Biochemist: The target is the ribonuclease E inhibitor RraB from Betaproteobacteria: MQDTWPSDADGDVFRRLASDDFDFSMSHSIDFNVDFDSWPPSPDLVTVLKNQYPKLRVFEPRDGYRGYIQFVVDAKLTYELVMFVQSEVSALVRSYGGICESWGVMNK

The starting binder is this nanobody: QVQLQESGGGLVQAGGSLRLSCAASGRTDSAHARGWFRQAPGKEREFVATIDVRRPQFYYTDSVKGRFTISRDNAKNTVYLQMNSLKPDDTAVYYCAASDGNIFVFYSALVYDYWGQGTQVTVSS

Predicted structure:
């Protein structure tokens, strides 16, 4: 019954959220994470990302954890949105050793 | 398959501390999200804390902030929950959970693919 999304990892998450009565009709703060092969990322890249995604934080490596960038998109959560953002940002950051393939929503 | 094994539960006086451990085995190379949930008798399983083992990305439910700390030892493939200033309201079975993939939704138990058997924590007054 919950087969309105593609059969992939992201689609599976949407099916699970629907089963948990997630409210897709309202706006949510959607976190996206950018991971890098090495640290730190280029300051030029950080500037470009912040221009497109103003709600952006840089998390430095610490205690054996690698550093990363997180940005927030306030929108209705849709499969199309998360796939578009991950794809577009990954294309932007790839030449800097980055990838955007992780997202999450903190609140129902 | 990922297998999770909790340990470190027990009986402790209010104000005391316990450290829970969750050892992961099997195909764990893609199981990056780890979490702790708890269930008191007659209540729904509730989110406690979550970590992505790759990054300093931690989240806690409000009632445990400042008292509980989630951490990891990637060499042992183990996640810990340090519980300080314990209260009787913290009494529950604590479950370790893990999810495959890079997607991270940390409040919902339904997102987690793998679960341990649970370990009892009892806080006496």
């Amino acid at each position: 019954m919950q087969d309105t999304w593609p059969s992939d990892a992201d689609g599976d998450v949407f099916r699970r959220l629907a089963s948990d009565d997630f409210d897709f009709s309202m706006s949510h703060s959607i976190d996206f994470n950018v991971d890098f092969d090495s640290w730190p990322p280029s300051p030029d890249l950080v500037t470009v990302l912040k221009n497109q995604y103003p709600k952006l934080r840089v998390f430095e490596p610490r205690d054996g954890y690698r550093g990363y960038i997180q940005f927030v998109v306030d929108a209705k959560l849709t499969y199309e949105l998360v796939m578009f953002v991950q794809s577009e940002v990954s294309a932007l950051v790839r030449s800097y050793g980055g990838i955007c393939e992780s997202w999450g929503v903190m609140n129902k | 398959q990922v297998q999770l094994q909790e340990s470190g539960g027990g009986l402790v006086q209010a104000g005391g501390s316990l450290r829970l451990s969750c050892a992961a085995s099997g195909r764990t190379d893609s199981a990056h999200a780890r979490g702790w949930f708890r269930q008191a008798p007659g209540k729904e399983r509730e989110f406690v804390a979550t970590i992505d083992v790759r990054r300093p990305q931690f989240y806690y439910t409000d009632s445990v902030k400042g008292r509980f700390t989630i951490s990891r030892d990637n060499a042992k493939n183990t996640v810990y929950l340090q519980m300080n200033s314990l209260k009787p309201d913290d009494t529950a079975v604590y479950y370790c959970a893990a999810s495959d993939g890079n997607i991270f939704v940390f409040y919902s138990a339904l997102v987690y693919d793998y679960w341990g058997q649970g370990t009892q924590v009892t806080v006496s007054s």

Where do they meet?

Structural biologist: CDR2 lies against the target's Asn33, Asp35 and the stretch from Arg62 to Tyr68. CDR3 follows the target's loop around Trp103 and its helix bearing Arg16 and Asp20. Numbering is sequential along each chain, with no antibody scheme. All structures and binding changes here are computed, not measured.

Biochemist: The binder's Ser108, in CDR3, hydrogen-bonds to the target's Asp20. How does p.Ser108Lys compare with the starting sequence?

Structural biologist: It falls far short in predicted affinity, and no reliable pose emerges. Lysine could in principle pair with aspartate, but may be too long for this spot.

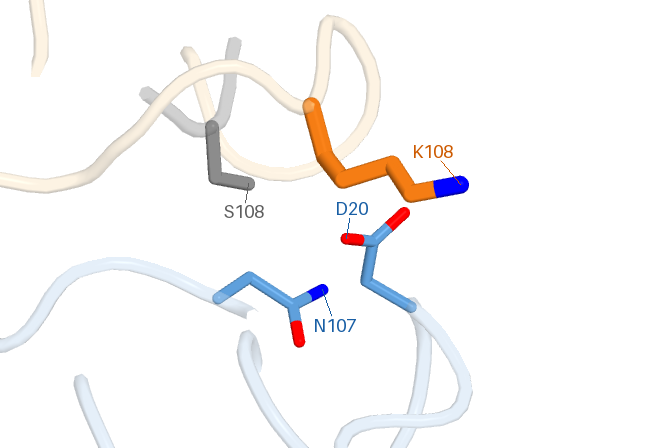
p.Ser108Lys near the target's Asp20 and Asn107, with the old side chain gray, the new one orange and target residues blue. Dashes in these pictures mark polar contacts in a single prediction; the description keeps to bonds found in a majority of the models.

Biochemist: Pro56, in CDR2, rests against the target's Arg62, Tyr65 and Tyr68. Is p.Pro56Gly harmful or helpful?

Structural biologist: Very helpful, the model suggests, and it becomes the parent sequence, the best so far. Glycine only grazes the target, but the binder's Arg55 now packs against target Arg66, and its Gln57 hydrogen-bonds to target Tyr68. Removing proline's constraint probably lets the loop resettle.

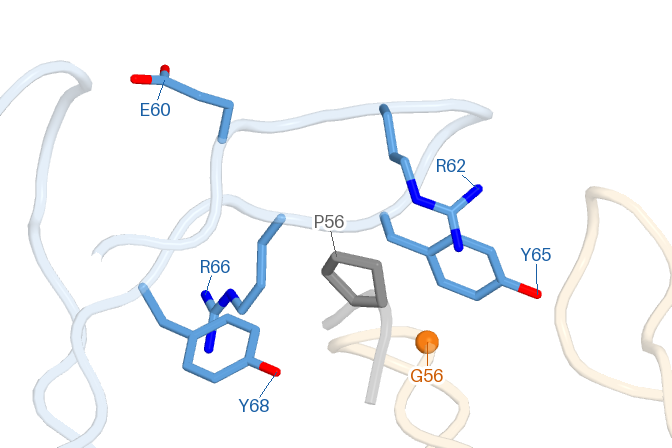
p.Pro56Gly with the target's Arg62, Tyr65, Arg66 and Tyr68.

Biochemist: The binder's Arg55 forms a salt bridge with target Asp35, while its Ile103 contacts target Asp10, Val13 and Trp103. Tell me whether p.Arg55Asn+p.Ile103Arg binds better or worse.

Structural biologist: Far worse, by prediction, with no trustworthy pose. Losing the bridge or putting charge on a partly hydrophobic patch could each be responsible.

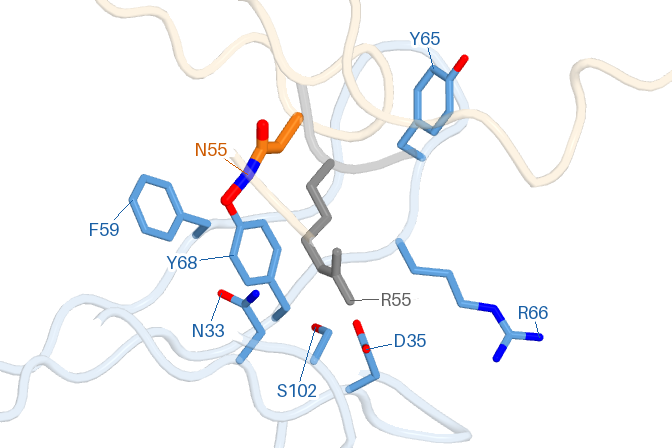
p.Arg55Asn with the target's Asn33, Asp35, Arg66 and Tyr68.

Biochemist: In CDR3, Phe104 pairs its backbone with the target's Trp103 and Val105, and Asp113 forms a salt bridge with target Arg16. How does p.Phe104Trp+p.Asp113Tyr compare with the parent sequence?

Structural biologist: Its computed affinity is far lower. Trp104 loses the bond to target Val105, and Tyr113 offers Arg16 a hydrogen bond and packing but no opposite charge. Either change may matter.

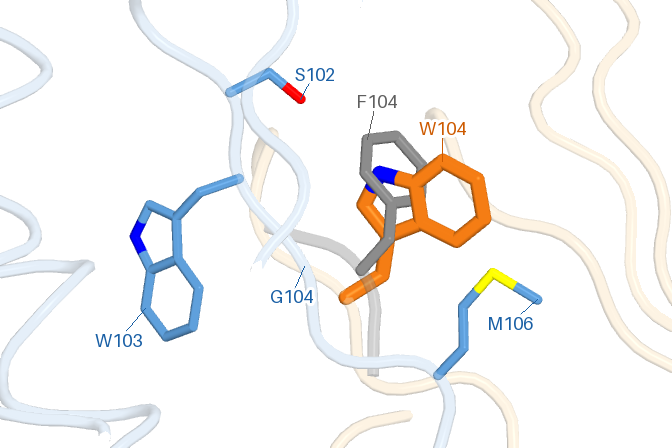
p.Phe104Trp with the target's Ser102, Trp103, Gly104 and Met106.

Biochemist: The binder's Tyr107 lies against target Met106, Asn107 and Lys108, and Ser108 bonds to target Asp20. Does p.Tyr107Asn+p.Ser108Val hurt or help?

Structural biologist: It helps in the model, and becomes the parent sequence. The new asparagine hydrogen-bonds to the backbone of target Asn107, while valine packs against target Leu17, Asp20 and Asn107. A compact hydrophobic group plausibly suits that niche, though the edits share the credit.

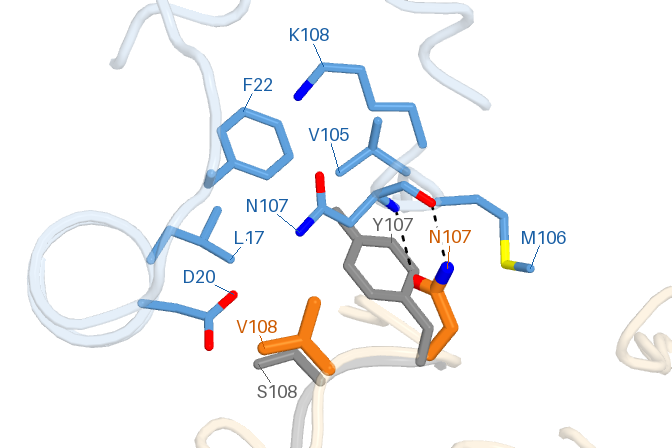
p.Tyr107Asn+p.Ser108Val with the target's Leu17, Asp20, Met106 and Asn107.

Biochemist: The binder's Val53 grazes target Tyr65, and its Val105 packs against the target's Leu17 and Val105. Is binding better or worse with p.Val53Ile+p.Val105Leu?

Structural biologist: Much worse, as modelled. Ile53 remains peripheral, Leu105 hardly reaches the target, and the binder's Phe104 loses its backbone bond to target Val105. The larger leucine may push CDR3 out of position.

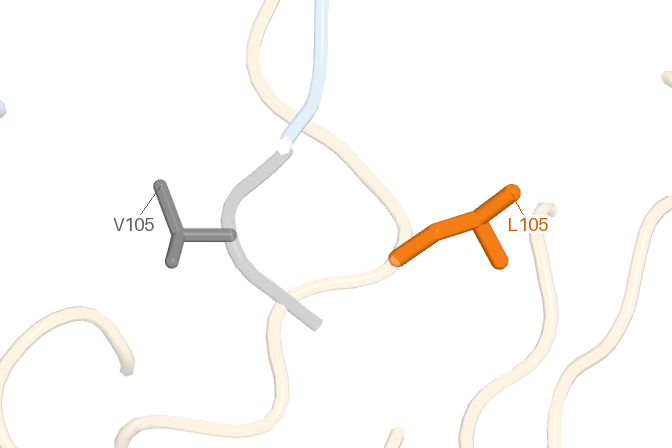
p.Val105Leu, with the old binder laid onto the new pose and no target residue near enough to draw.

Biochemist: The binder's Tyr112 brushes target Arg16, the salt-bridge partner of Asp113. Where does p.Tyr112Asp+p.Asp113Glu stand against the parent sequence?

Structural biologist: Far below it in predicted affinity. Glu113 keeps the bridge and Asp112 still brushes Arg16, so the local contacts explain little. Farther along, the binder's Val108 loses touch with target Leu17, perhaps reflecting a loop shift.

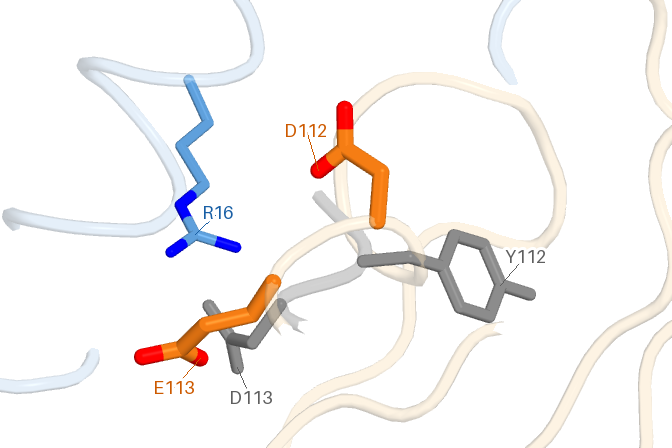
p.Tyr112Asp+p.Asp113Glu beside the target's Arg16.

Biochemist: With Val53 skimming target Tyr65 and Phe104 backbone-paired to target Trp103 and Val105, is p.Val53Leu+p.Phe104Ile harmful or helpful?

Structural biologist: Very harmful, the prediction says. Leu53 adds no real contact, Ile104 loses the bond to target Val105, and the binder's Arg54 loses its backbone bond to target Arg66. Both loops seem disturbed, and I cannot separate the causes.

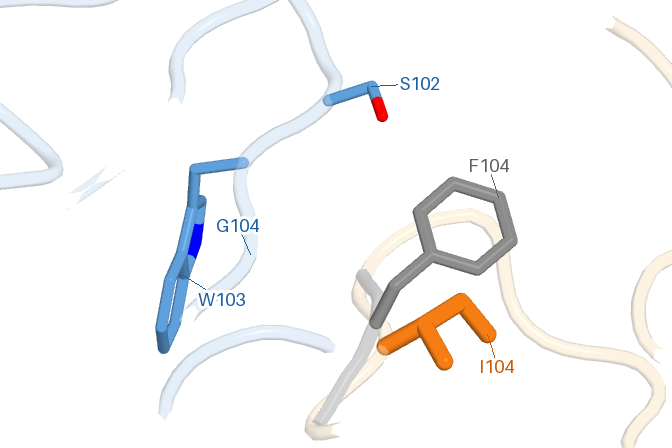
p.Phe104Ile with the target's Ser102, Trp103 and Gly104.

Biochemist: Leu110, in CDR3, leans on the target's Ser19 and Asp20 and bonds through its backbone to target Arg16. Does p.Leu110Ala leave binding better or worse?

Structural biologist: Neither; predicted binding is about equal, so the parent sequence stays. Alanine retains only the Asp20 contact, suggesting that leucine contributes little on this polar surface.

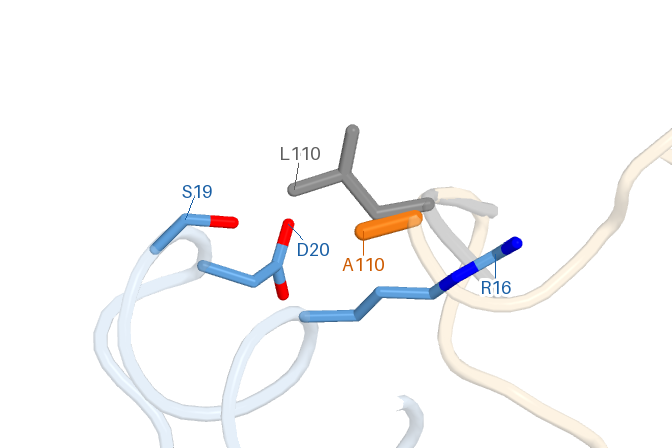
p.Leu110Ala with the target's Arg16, Ser19 and Asp20.

Biochemist: Phe104 has its backbone pairing with target Trp103 and Val105, and the binder's Phe106 packs against target Met106. How does p.Phe104Ile+p.Phe106Pro compare?

Structural biologist: It outperforms the parent sequence in the prediction and replaces it. This time Ile104 keeps the full pairing, and Pro106 still meets Met106. The contacts show no obvious gain; proline may stiffen the loop in a suitable shape.

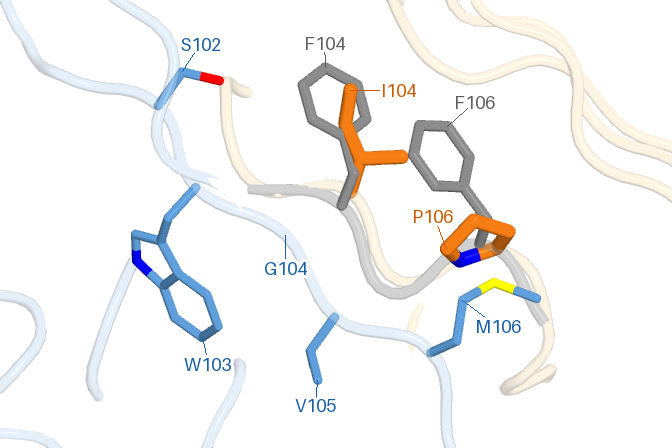
p.Phe104Ile+p.Phe106Pro along the target's Trp103, Val105 and Met106.

Biochemist: The binder's Asn102 makes a backbone hydrogen bond to target Ser102, and its Asn107 bonds to the backbone of target Asn107. Is p.Asn102Asp+p.Asn107Phe harmful or helpful?

Structural biologist: Harmful, going by the model. Asp102 keeps its bond but brings negative charge near target Asp35. Phe107 reaches target Phe22 but gives up the hydrogen bond. Repulsion and the lost bond could both contribute.

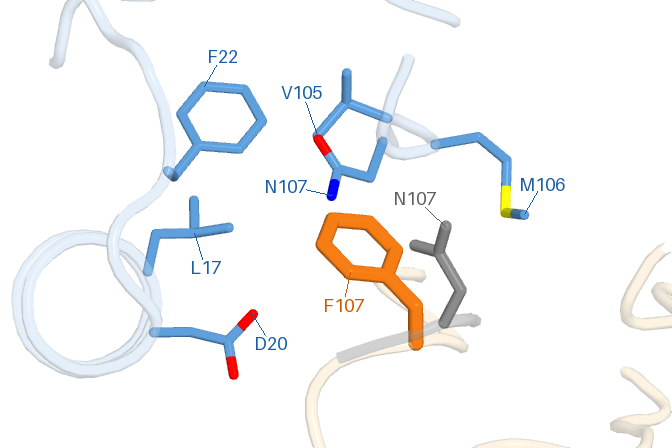
p.Asn107Phe with the target's Phe22, Met106 and Asn107.

Biochemist: Besides pairing with target Asp35, Arg55 packs against target Asn33, Arg66 and Tyr68. Val108 sits against target Leu17, Asp20 and Asn107. Tell me whether p.Arg55Gly+p.Val108Ala binds better or worse.

Structural biologist: Far worse, as computed. Gly55 makes only a backbone bond to target Arg62, and Ala108 scarcely reaches Leu17 and Asp20. Trimming both side chains probably removes support from both loops.

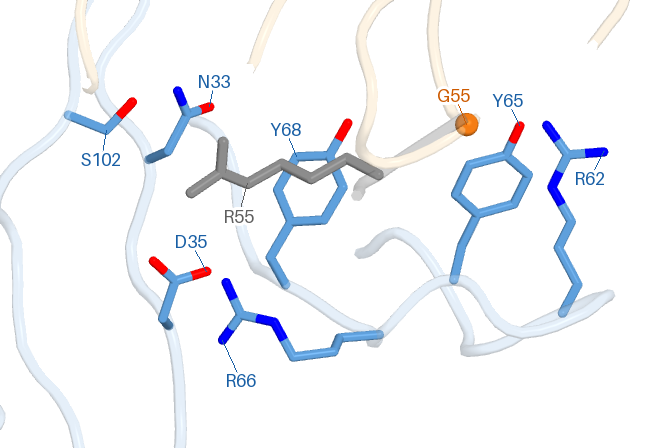
p.Arg55Gly with the target's Asp35, Arg62, Arg66 and Tyr68.

Biochemist: Tyr59, in CDR2, just grazes target Met106, while Val108 occupies the niche by target Leu17. How does p.Tyr59Arg+p.Val108Met compare with the parent sequence?

Structural biologist: It falls short in predicted affinity, despite a new salt bridge from Arg59 to target Asp31. Met108 keeps valine's partners, but the binder's Leu110 loses its backbone bond to target Arg16. The longer methionine might crowd the helix.

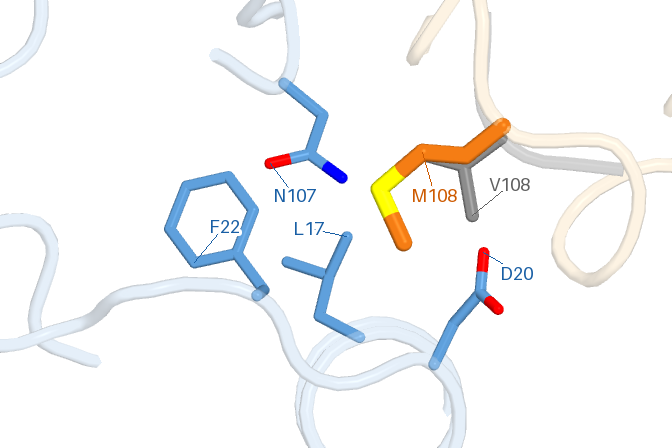
p.Val108Met with the target's Leu17, Asp20, Phe22 and Asn107.

Biochemist: Val53 still skims target Tyr65, and Leu110 meets target Arg16, Ser19 and Asp20. Does p.Val53Leu+p.Leu110Ala hurt or help?

Structural biologist: Neither, according to the model. Leu53 stays marginal, and Ala110 touches Arg16 and bonds through its backbone to Asp20. Leucine at 53 thus seems tolerable, and is unlikely to explain the earlier drop by itself.

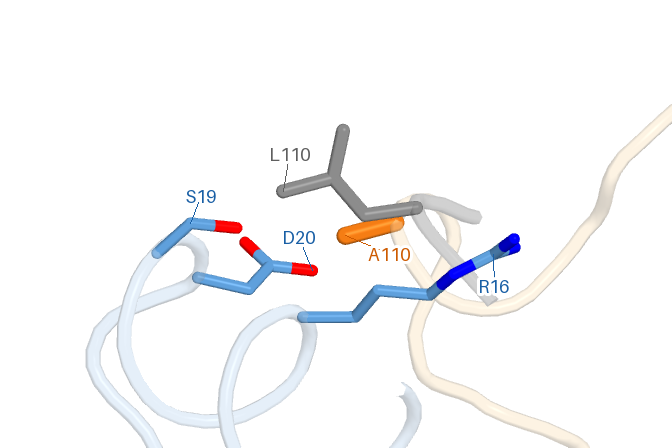
p.Leu110Ala with the target's Arg16, Ser19 and Asp20.

Biochemist: Arg54, in CDR2, pairs its backbone with target Arg66, leaving like charges close together. Is binding better or worse with p.Arg54Glu?

Structural biologist: Neither; computed binding is about equal, and the edit is not kept. Glutamate preserves the backbone bond and adds a salt bridge to Arg66. Water may screen these charges enough that their sign hardly matters.

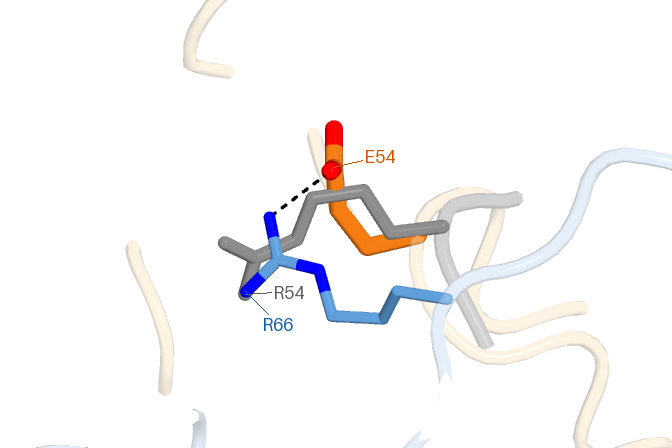
p.Arg54Glu beside the target's Arg66.

Biochemist: Arg55 bridges to target Asp35 and packs against its neighbours, and Pro106 rests on target Met106. How does p.Arg55Ile+p.Pro106Trp compare?

Structural biologist: It falls far short in the prediction. Ile55 touches only target Tyr68, while Trp106 packs against target Val105 and Met106 and adds a backbone bond. Those gains apparently cannot offset losing arginine's contacts, proline's rigidity, or both.

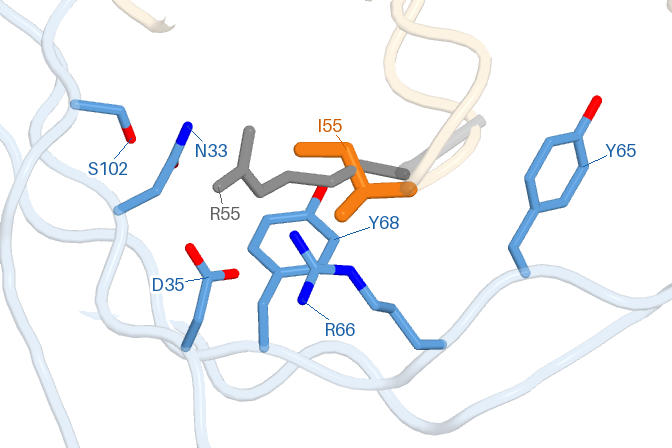
p.Arg55Ile with the target's Asn33, Asp35, Arg66 and Tyr68.

Biochemist: Gly56 brushes target Tyr65, and Leu110 lies on target Ser19 and Asp20. Is p.Gly56Arg+p.Leu110Glu harmful or helpful?

Structural biologist: Neither, as modelled. Arg56 packs against target Arg62 and Tyr65 and bonds through its backbone to Tyr68, while Glu110 touches target Asp20. Each sits near a like charge without evident net cost. The earlier gain at 56 therefore probably reflects losing proline more than any need for glycine.

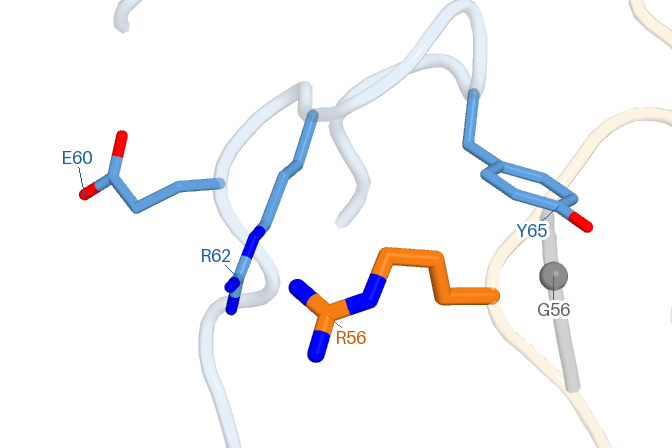
p.Gly56Arg with the target's Glu60, Arg62 and Tyr65.

Biochemist: Which design is best overall?

Structural biologist: The one carrying p.Pro56Gly+p.Phe104Ile+p.Phe106Pro+p.Tyr107Asn+p.Ser108Val, with a confidently modelled interface and far better predicted binding than the start: QVQLQESGGGLVQAGGSLRLSCAASGRTDSAHARGWFRQAPGKEREFVATIDVRRGQFYYTDSVKGRFTISRDNAKNTVYLQMNSLKPDDTAVYYCAASDGNIIVPNVALVYDYWGQGTQVTVSS

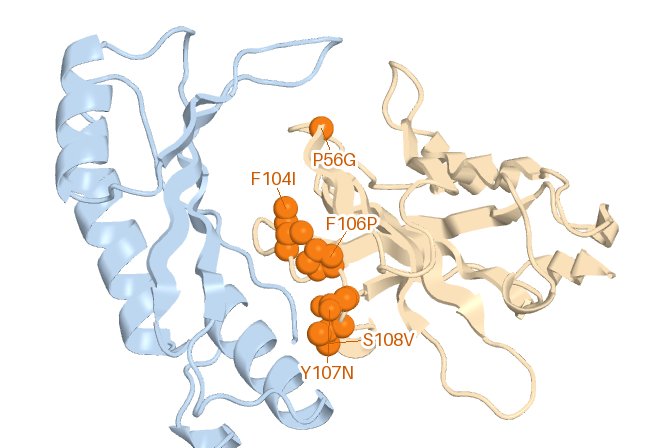
The final complex, with the target pale blue, the binder pale orange and side chains that differ from the start as orange spheres.

Biochemist: What does this target want from a binder?

Structural biologist: The predictions favor a CDR3 whose residue 104 pairs its backbone with target Trp103 and Val105, flanked by compact hydrophobic side chains: Ile103, Val105 and Pro106. They favor Asn107 for bonding to the target's backbone and Val108 against target Leu17. The binder's Arg55 facing target Asp35, and Asp113 facing target Arg16, look worth keeping, although neither is changed alone in any variant. Binder positions 54 and 110 appear tolerant.

They argue against proline at 56 and lysine at 108 and, less firmly because the evidence comes from paired edits, against charge at 102, 103 or 112, extra bulk at 104 or 105, and anything that loosens the backbone pairing.